Q: A phenylalanine sits on a helix of this target, between an alanine-rich surface and a polar loop. The protein is a phage gp6-like head-tail connector from Neisseriaceae.

Its sequence is: MKFITVEELKLWARIDEDGEPDSFFEALIEAASAVVLDHIGKPEHIGWDLKKPATMPKQVKQAVCLAAAALYADRENGNPLTPAVRAILMPLRSLPYA

The starting minibinder is: SLSLEEIERRLREIRKRALEKVQGVIESAIKALREAKKKGELKRMIRRFKRLFNNAIKRVLPNTADMIIDVLSS

Folding the sequences together gives this model.
Amino acid sequence: MKFITVEELKLWARIDEDGEPDSFFEALIEAASAVVLDHIGKPEHIGWDLKKPATMPKQVKQAVCLAAAALYADRENGNPLTPAVRAILMPLRSLPYA
Amino acid sequence: SLSLEEIERRLREIRKRALEKVQGVIESAIKALREAKKKGELKRMIRRFKRLFNNAIKRVLPNTADMIIDVLSS
Repeated sequence: MKFITVEELKLWARIDEDGEPDSFFEALIEAASAVVLDHIGKPEHIGWDLKKPATMPKQVKQAVCLAAAALYADRENGNPLTPAVRAILMPLRSLPYA
Repeated sequence: SLSLEEIERRLREIRKRALEKVQGVIESAIKALREAKKKGELKRMIRRFKRLFNNAIKRVLPNTADMIIDVLSS
């Protein structure tokens, strides 16, 4: 699942032309989207229906962009859930499941 | 407490969402690896994706495990 486009990622993260194919950026976005969704846990608790993109909170796009940029940096053992990403997701999170 | 039928339904939904999270990354990686091979950059792109999966995909499953435990604890 992709919650942002390649164009949105490149614009927001200020990624200039670097020679990587669009499918590479799609993989970054798929990975960041998966990590963010997993961190949120139960999207239904915040009114987000995954089948209806219009119900997606705007903060999800911000979090996915930052997480994808962190993955793009390609740090050894880099965590896409940076302090900034976690701060954005804190109000949206339904974990732990209890 | 939950019936067996409801436990099965919730576990199947957890499975479906876990697969959807990983499946898209894998398909995009396959496309990127094919393009890298055409450019003579396959070895570099493999190394790049090893780090991507280590940094991202390894973080997806711990919360899935917590969700499974939550269903079984109901």

How do they meet?

A: All structures and binding effects here come from computation, and nothing has been measured. That phenylalanine, target F24, lies against binder A32, M45 and R48. The binder's second and third helices cover target A27, A31 and A34, and the third also follows the target loop from D74 to P80. Each round mutates the working design, meaning the best one so far.

Q: What happens with R to V at position 51, in the third helix?

A: Predicted binding is essentially unchanged. The arginine forms a salt bridge and a backbone hydrogen bond with target D74, while valine only rests against it. Those polar links seem dispensable, but the starting sequence remains the working design.

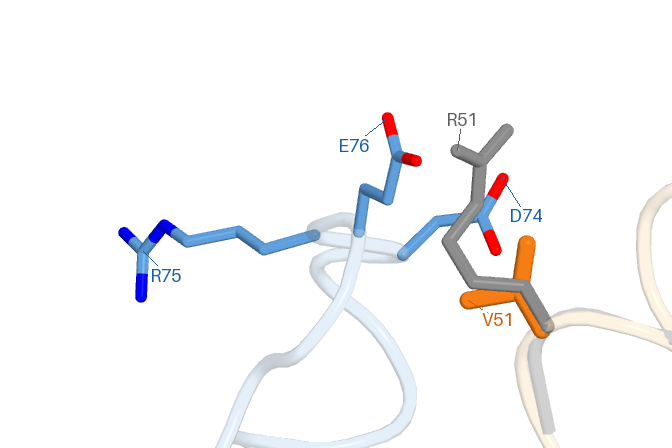
R to V at position 51 near target D74, R75 and E76, with the old side chain gray, the new one orange and target residues blue. In every panel, a dashed line is a polar contact in that particular model; the discussion ignores those that don't recur across predictions.

Q: And G to N at position 24, with R to Y at position 48?

A: The pair is predicted to be severely damaging. In the second helix, asparagine makes fuller contact with target E30. In the third, tyrosine still touches target F24 but loses arginine's salt bridge to D74 and its hydrogen bonds to the L71 and Y72 backbone. That loss is a plausible cause, though neither mutation is isolated.

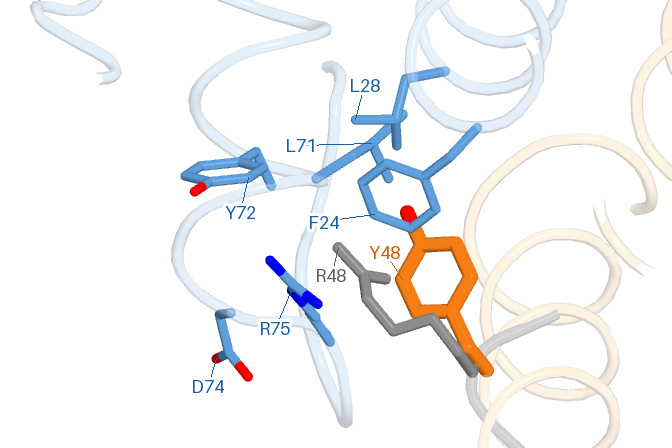
R to Y at position 48, with target F24, L71, Y72 and D74.

Q: What about R to Y at position 51?

A: It is predicted to be tolerated, without a gain, and is not kept. Tyrosine leaves target D74 to lie against R75 and E76. Binder R48 also trades its salt bridge with target D74 for one with target E20, suggesting that charge pairing here is adaptable.

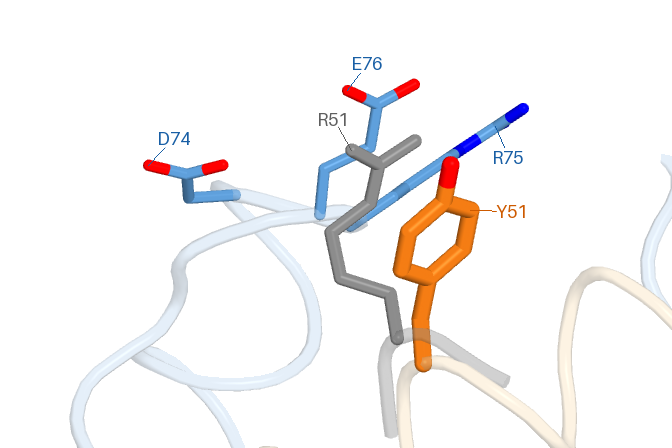
R to Y at position 51, beside target D74, R75 and E76.

Q: How does K to R at position 21, in the second helix, fare?

A: Predicted binding is reduced. Both residues pair with target D38, but arginine gives up lysine's contacts with target A34 and L37. Preserving the charge is apparently not enough.

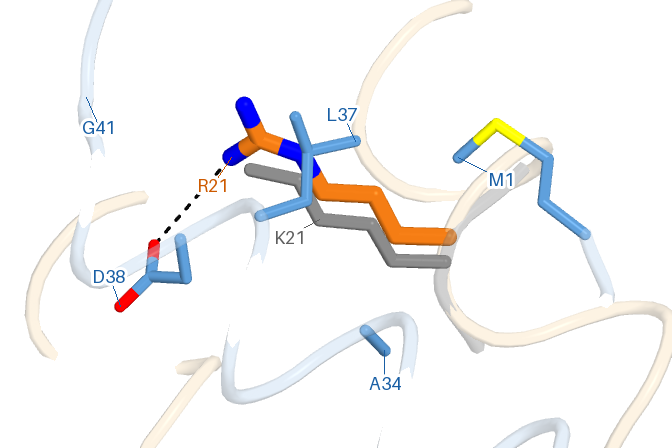
K to R at position 21, near target A34, L37 and D38.

Q: And K to L at position 21?

A: This is computed to be roughly neutral, so lysine stays. Leucine keeps the nonpolar contacts with target A34 and L37 without the D38 salt bridge, which suggests that bridge is optional. Binder R17 may compensate, leaving target E44 to hydrogen-bond with the target backbone at L37 and G41.

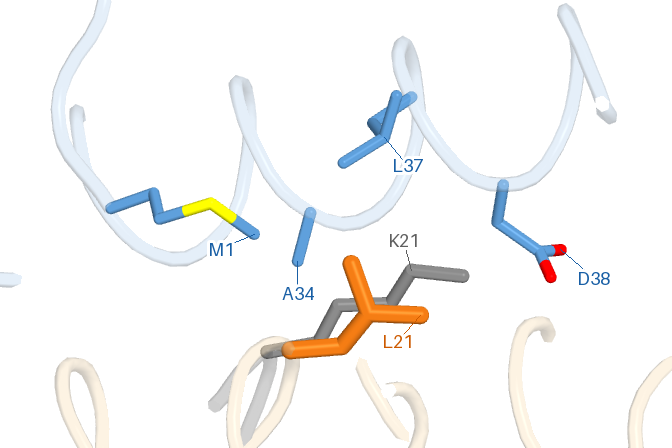
K to L at position 21, near target A34, L37 and D38.

Q: What comes of S to N at position 28, with E to D at position 35?

A: Together they are predicted to boost binding, and both enter the working design. On the second helix, serine touches target E26 and A27, whereas asparagine touches A27 and E30 and hydrogen-bonds to target K2. Aspartate exchanges glutamate's contact with target P21 for a hydrogen bond to S23. Short polar side chains may suit this polar rim, but the credit cannot be divided.

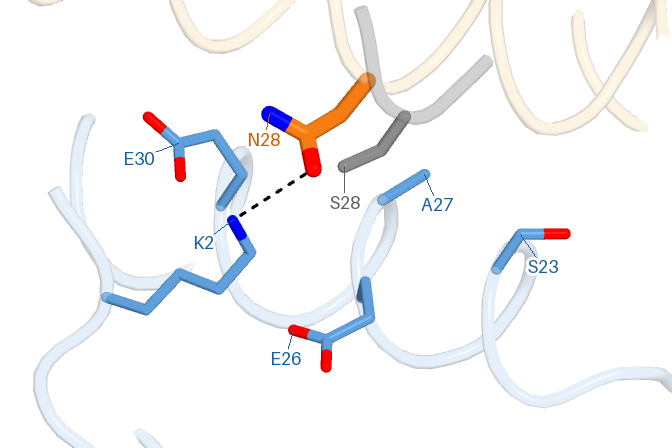
S to N at position 28, with target K2, E26, A27 and E30.

Q: From there, what about N to A at position 28, with R to A at position 59?

A: That round is computed to be unfavorable. The alanines retain much of the packing, but position 28 loses its hydrogen bond to target K2, and position 59, in the third helix, loses its bond to target N79. Either could contribute.

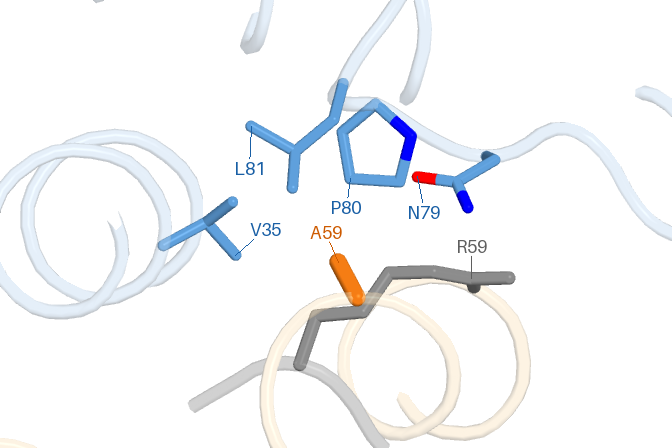
R to A at position 59, with target V35, N79, P80 and L81.

Q: What does F to L at position 49 do?

A: It is predicted to destabilize the complex greatly. This third-helix phenylalanine spans target F24 and A27, while leucine reaches only F24. An alanine leaves room on a helix surface, and the larger ring probably fills it better.

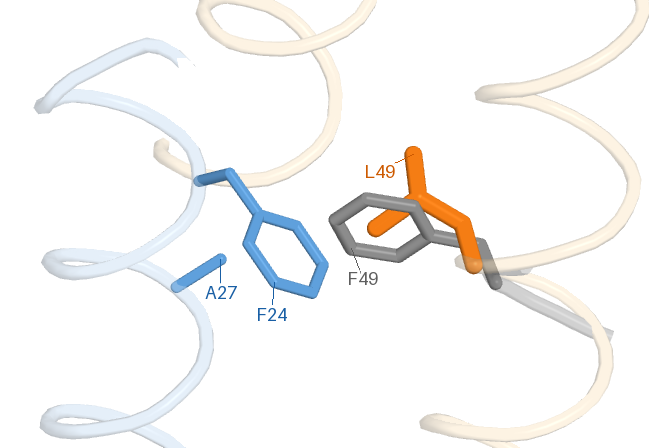
F to L at position 49, against target F24 and A27.

Q: And K to F at position 21, with R to Q at position 51?

A: Predicted binding is reduced. Phenylalanine keeps target A34 but loses L37 and the D38 salt bridge, and glutamine only grazes the target loop where arginine pairs with D74. Earlier rounds shed either bridge without a penalty, so poor fit or the combined loss may be responsible.

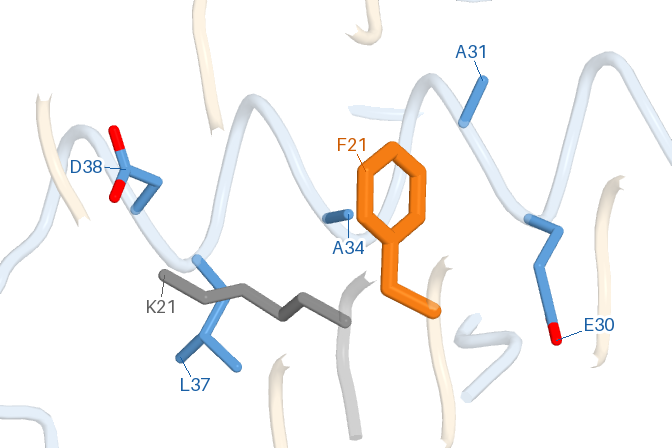
K to F at position 21, near target A34, L37 and D38.

Q: How about N to R at position 54, with R to Q at position 59?

A: These are predicted to diminish binding sharply. Third-helix N54 only brushes target N77, and its replacement finds no stable partner. Glutamine at 59 stays on target P80 and L81 but loses V35 and the hydrogen bond to N79. Weaker anchoring to the loop may matter, though the mutations are not separated.

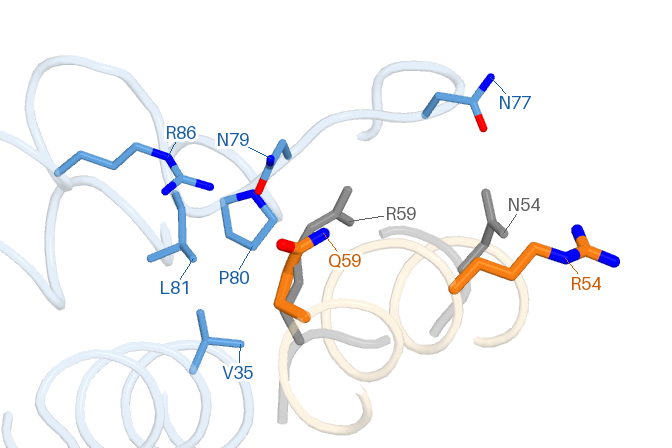
R to Q at position 59 and N to R at position 54, with target V35, N77, N79, P80 and L81.

Q: What of K to N at position 21, with D to I at position 70?

A: The combination is computed to be unfavorable. Asparagine hydrogen-bonds to the backbone of target A34 but gives up L37 and D38. In the fourth helix, isoleucine replaces a salt bridge to target K42 with a nonpolar contact on target P96. The new contacts apparently do not repay the losses.

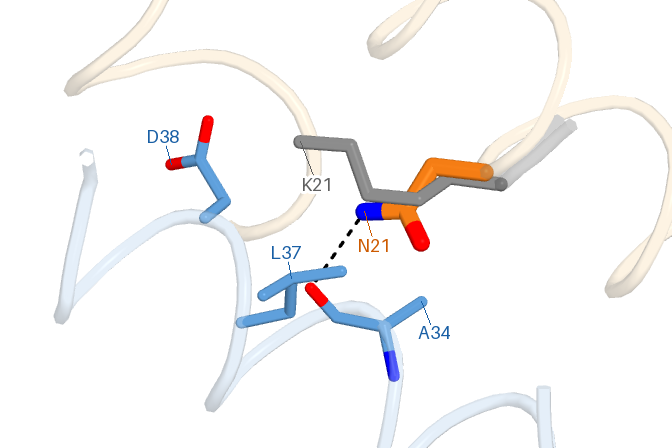
K to N at position 21, near target A34, L37 and D38.

Q: And R to K at position 59?

A: It is predicted to be damaging. Lysine still lies against target N79 and P80, but the hydrogen bond to N79 goes, along with contacts to V35 and L81. Since the charge is the same, arginine's reach and broad hydrogen-bonding head likely make the difference.

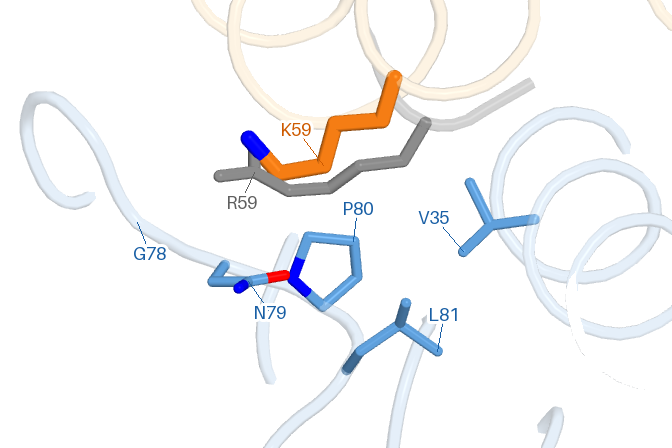
R to K at position 59, with target V35, N79, P80 and L81.

Q: What follows from D to Q at position 35, with R to K at position 48?

A: The pair is predicted to destabilize the complex. Glutamine preserves the hydrogen bond to target S23 and adds contact with P21. Lysine forms salt bridges with target E20 and D74, yet lacks arginine's bonds to the target backbone at L71 and Y72. Tyrosine lacks them too, which hints at their value, although both rounds include another mutation.

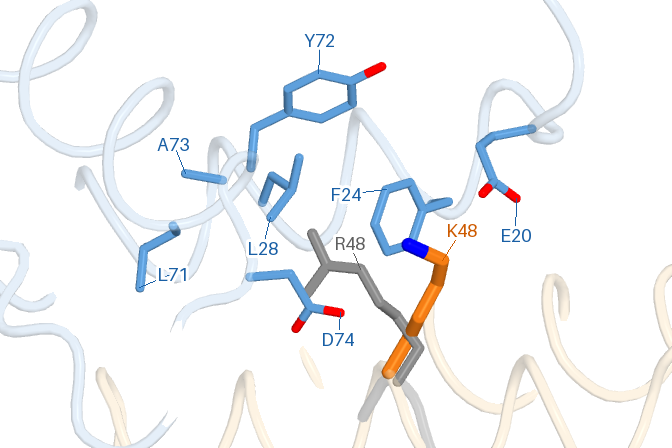
R to K at position 48, with target E20, F24, L71, Y72 and D74.

Q: And N to D at position 55, with N to S at position 63?

A: Predicted binding is reduced. Third-helix N55 hydrogen-bonds to the target backbone at R75, N77 and G78, whereas aspartate, which has no side-chain donor, merely touches G78. In the fourth helix, serine still bonds to target D38 but loses target R93. Either mutation could carry the cost.

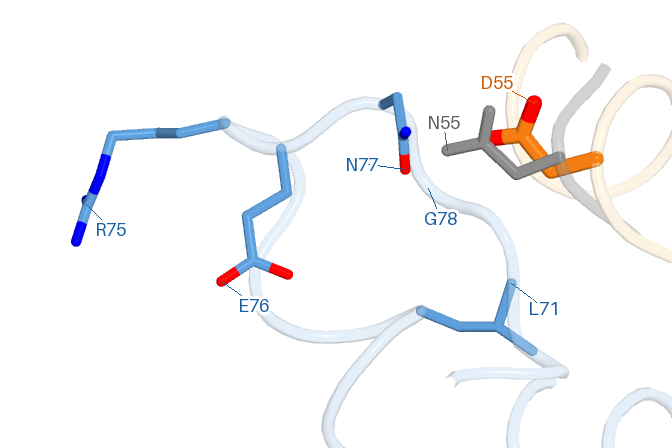
N to D at position 55, beside target R75, N77 and G78.

Q: What about L to V at position 61?

A: This mutation is computed to be unfavorable. The leucine, in the loop after the third helix, scarcely reaches target D38, and valine has no lasting target contact. Nearby, binder T64 loses a hydrogen bond to target D38 while binder N63 gains one, so the contacts offer no clear explanation.

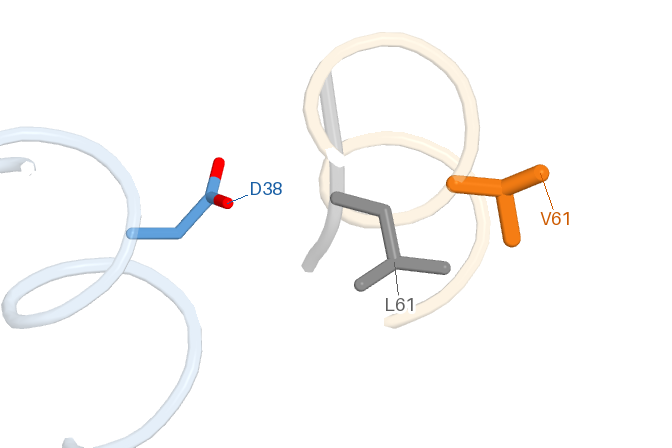
L to V at position 61, near target D38.

Q: How does K to R at position 21 fare in the current working design?

A: Predicted binding is greatly reduced. This time arginine retains target A34, L37 and the D38 salt bridge, so its own contacts do not explain the drop. Elsewhere, binder R17 leaves target P43 and L50, which may reflect a wider shift.

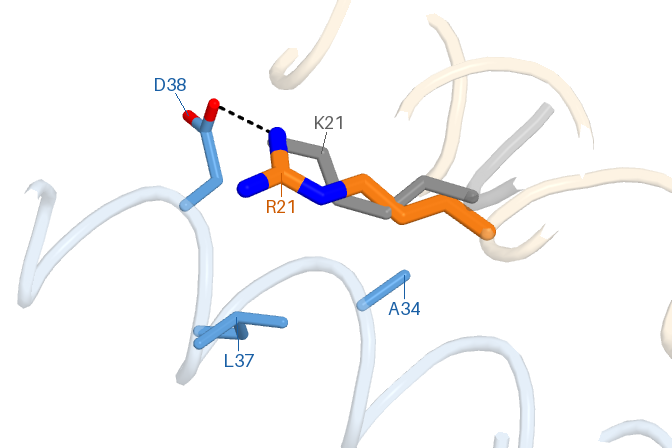
K to R at position 21, with target A34, L37 and D38.

Q: And M to Q at position 67?

A: It is predicted to diminish binding. This fourth-helix methionine lies against target G41 and K42, while glutamine only skims D38. A flexible nonpolar side chain probably settles on that patch more readily than an amide.

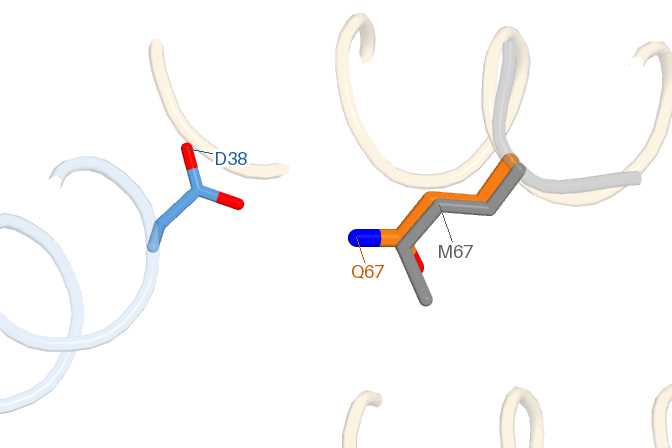
M to Q at position 67 near target D38, with the old binder overlaid on the new pose.

Q: What does L to D at position 61 do?

A: Predicted binding is improved, and aspartate joins the working design. It makes no persistent target contact, and leucine makes very little, so any explanation is indirect. Binder V25 regains target A31 and binder N28 hydrogen-bonds to target E30, while binder R17 lets go of target P43, E44 and L50. Aspartate may favor a different loop shape, but similar shifts accompany unfavorable rounds, so the cause remains uncertain.

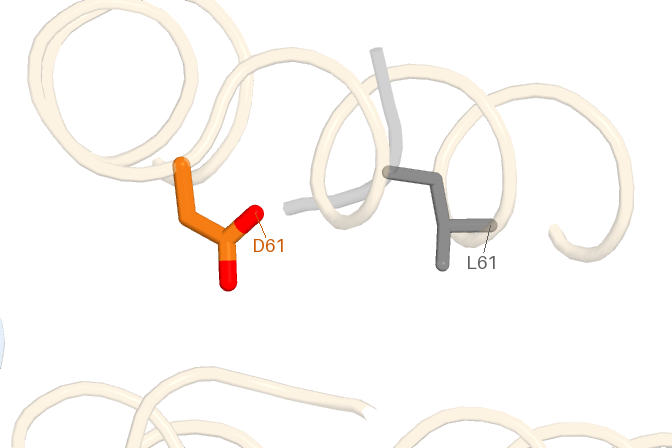
L to D at position 61, with the old binder overlaid on the new pose and no target residue near enough to draw.

Q: And A to F at position 56?

A: That is predicted to be damaging. The third-helix alanine touches only target L71, and the ring adds G78, N79 and P80. However, binder L52 loses its packing against target A27, as does binder N55 against target N77. The extra bulk probably displaces its neighbors.

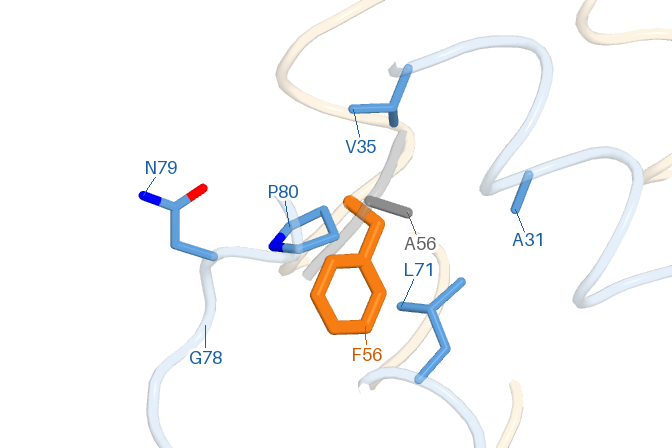
A to F at position 56, with target L71, G78, N79 and P80.

Q: Which design comes out best overall?

A: The one carrying S to N at position 28, E to D at position 35 and L to D at position 61. Its predicted binding is greatly improved over the start, and its interface is modelled with confidence.

Its sequence is: SLSLEEIERRLREIRKRALEKVQGVIENAIKALRDAKKKGELKRMIRRFKRLFNNAIKRVDPNTADMIIDVLSS

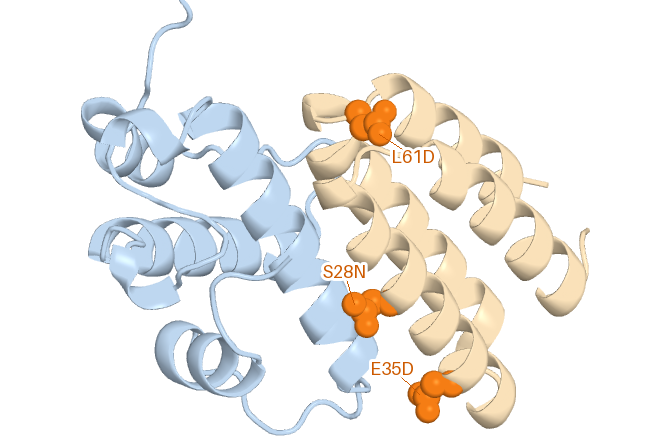
The final complex, with the target pale blue, the binder pale orange and side chains that differ from the start as orange spheres.

Q: So what does this target want from a binder?

A: The predictions favor a nonpolar center, with binder F49 spanning target F24 and A27, binder L52 covering target L28, A31 and L71, and a small residue at position 56. Around it they favor hydrogen-bond donors: R48 for the target backbone at L71 and Y72, N55 for the backbone of the target loop, and R59 for target N79. The evidence for 48 and 55 comes only from paired mutations.

Toward the edges, they favor N28 and D35 together, lysine or leucine at 21, aspartate at 61 and methionine at 67, while position 51 accepts valine or tyrosine. They disfavor leucine at 49, a bulky ring at 56, valine at 61 and glutamine at 67. They also argue against treating lysine and arginine as interchangeable, since that swap reduces predicted binding at both 21 and 59.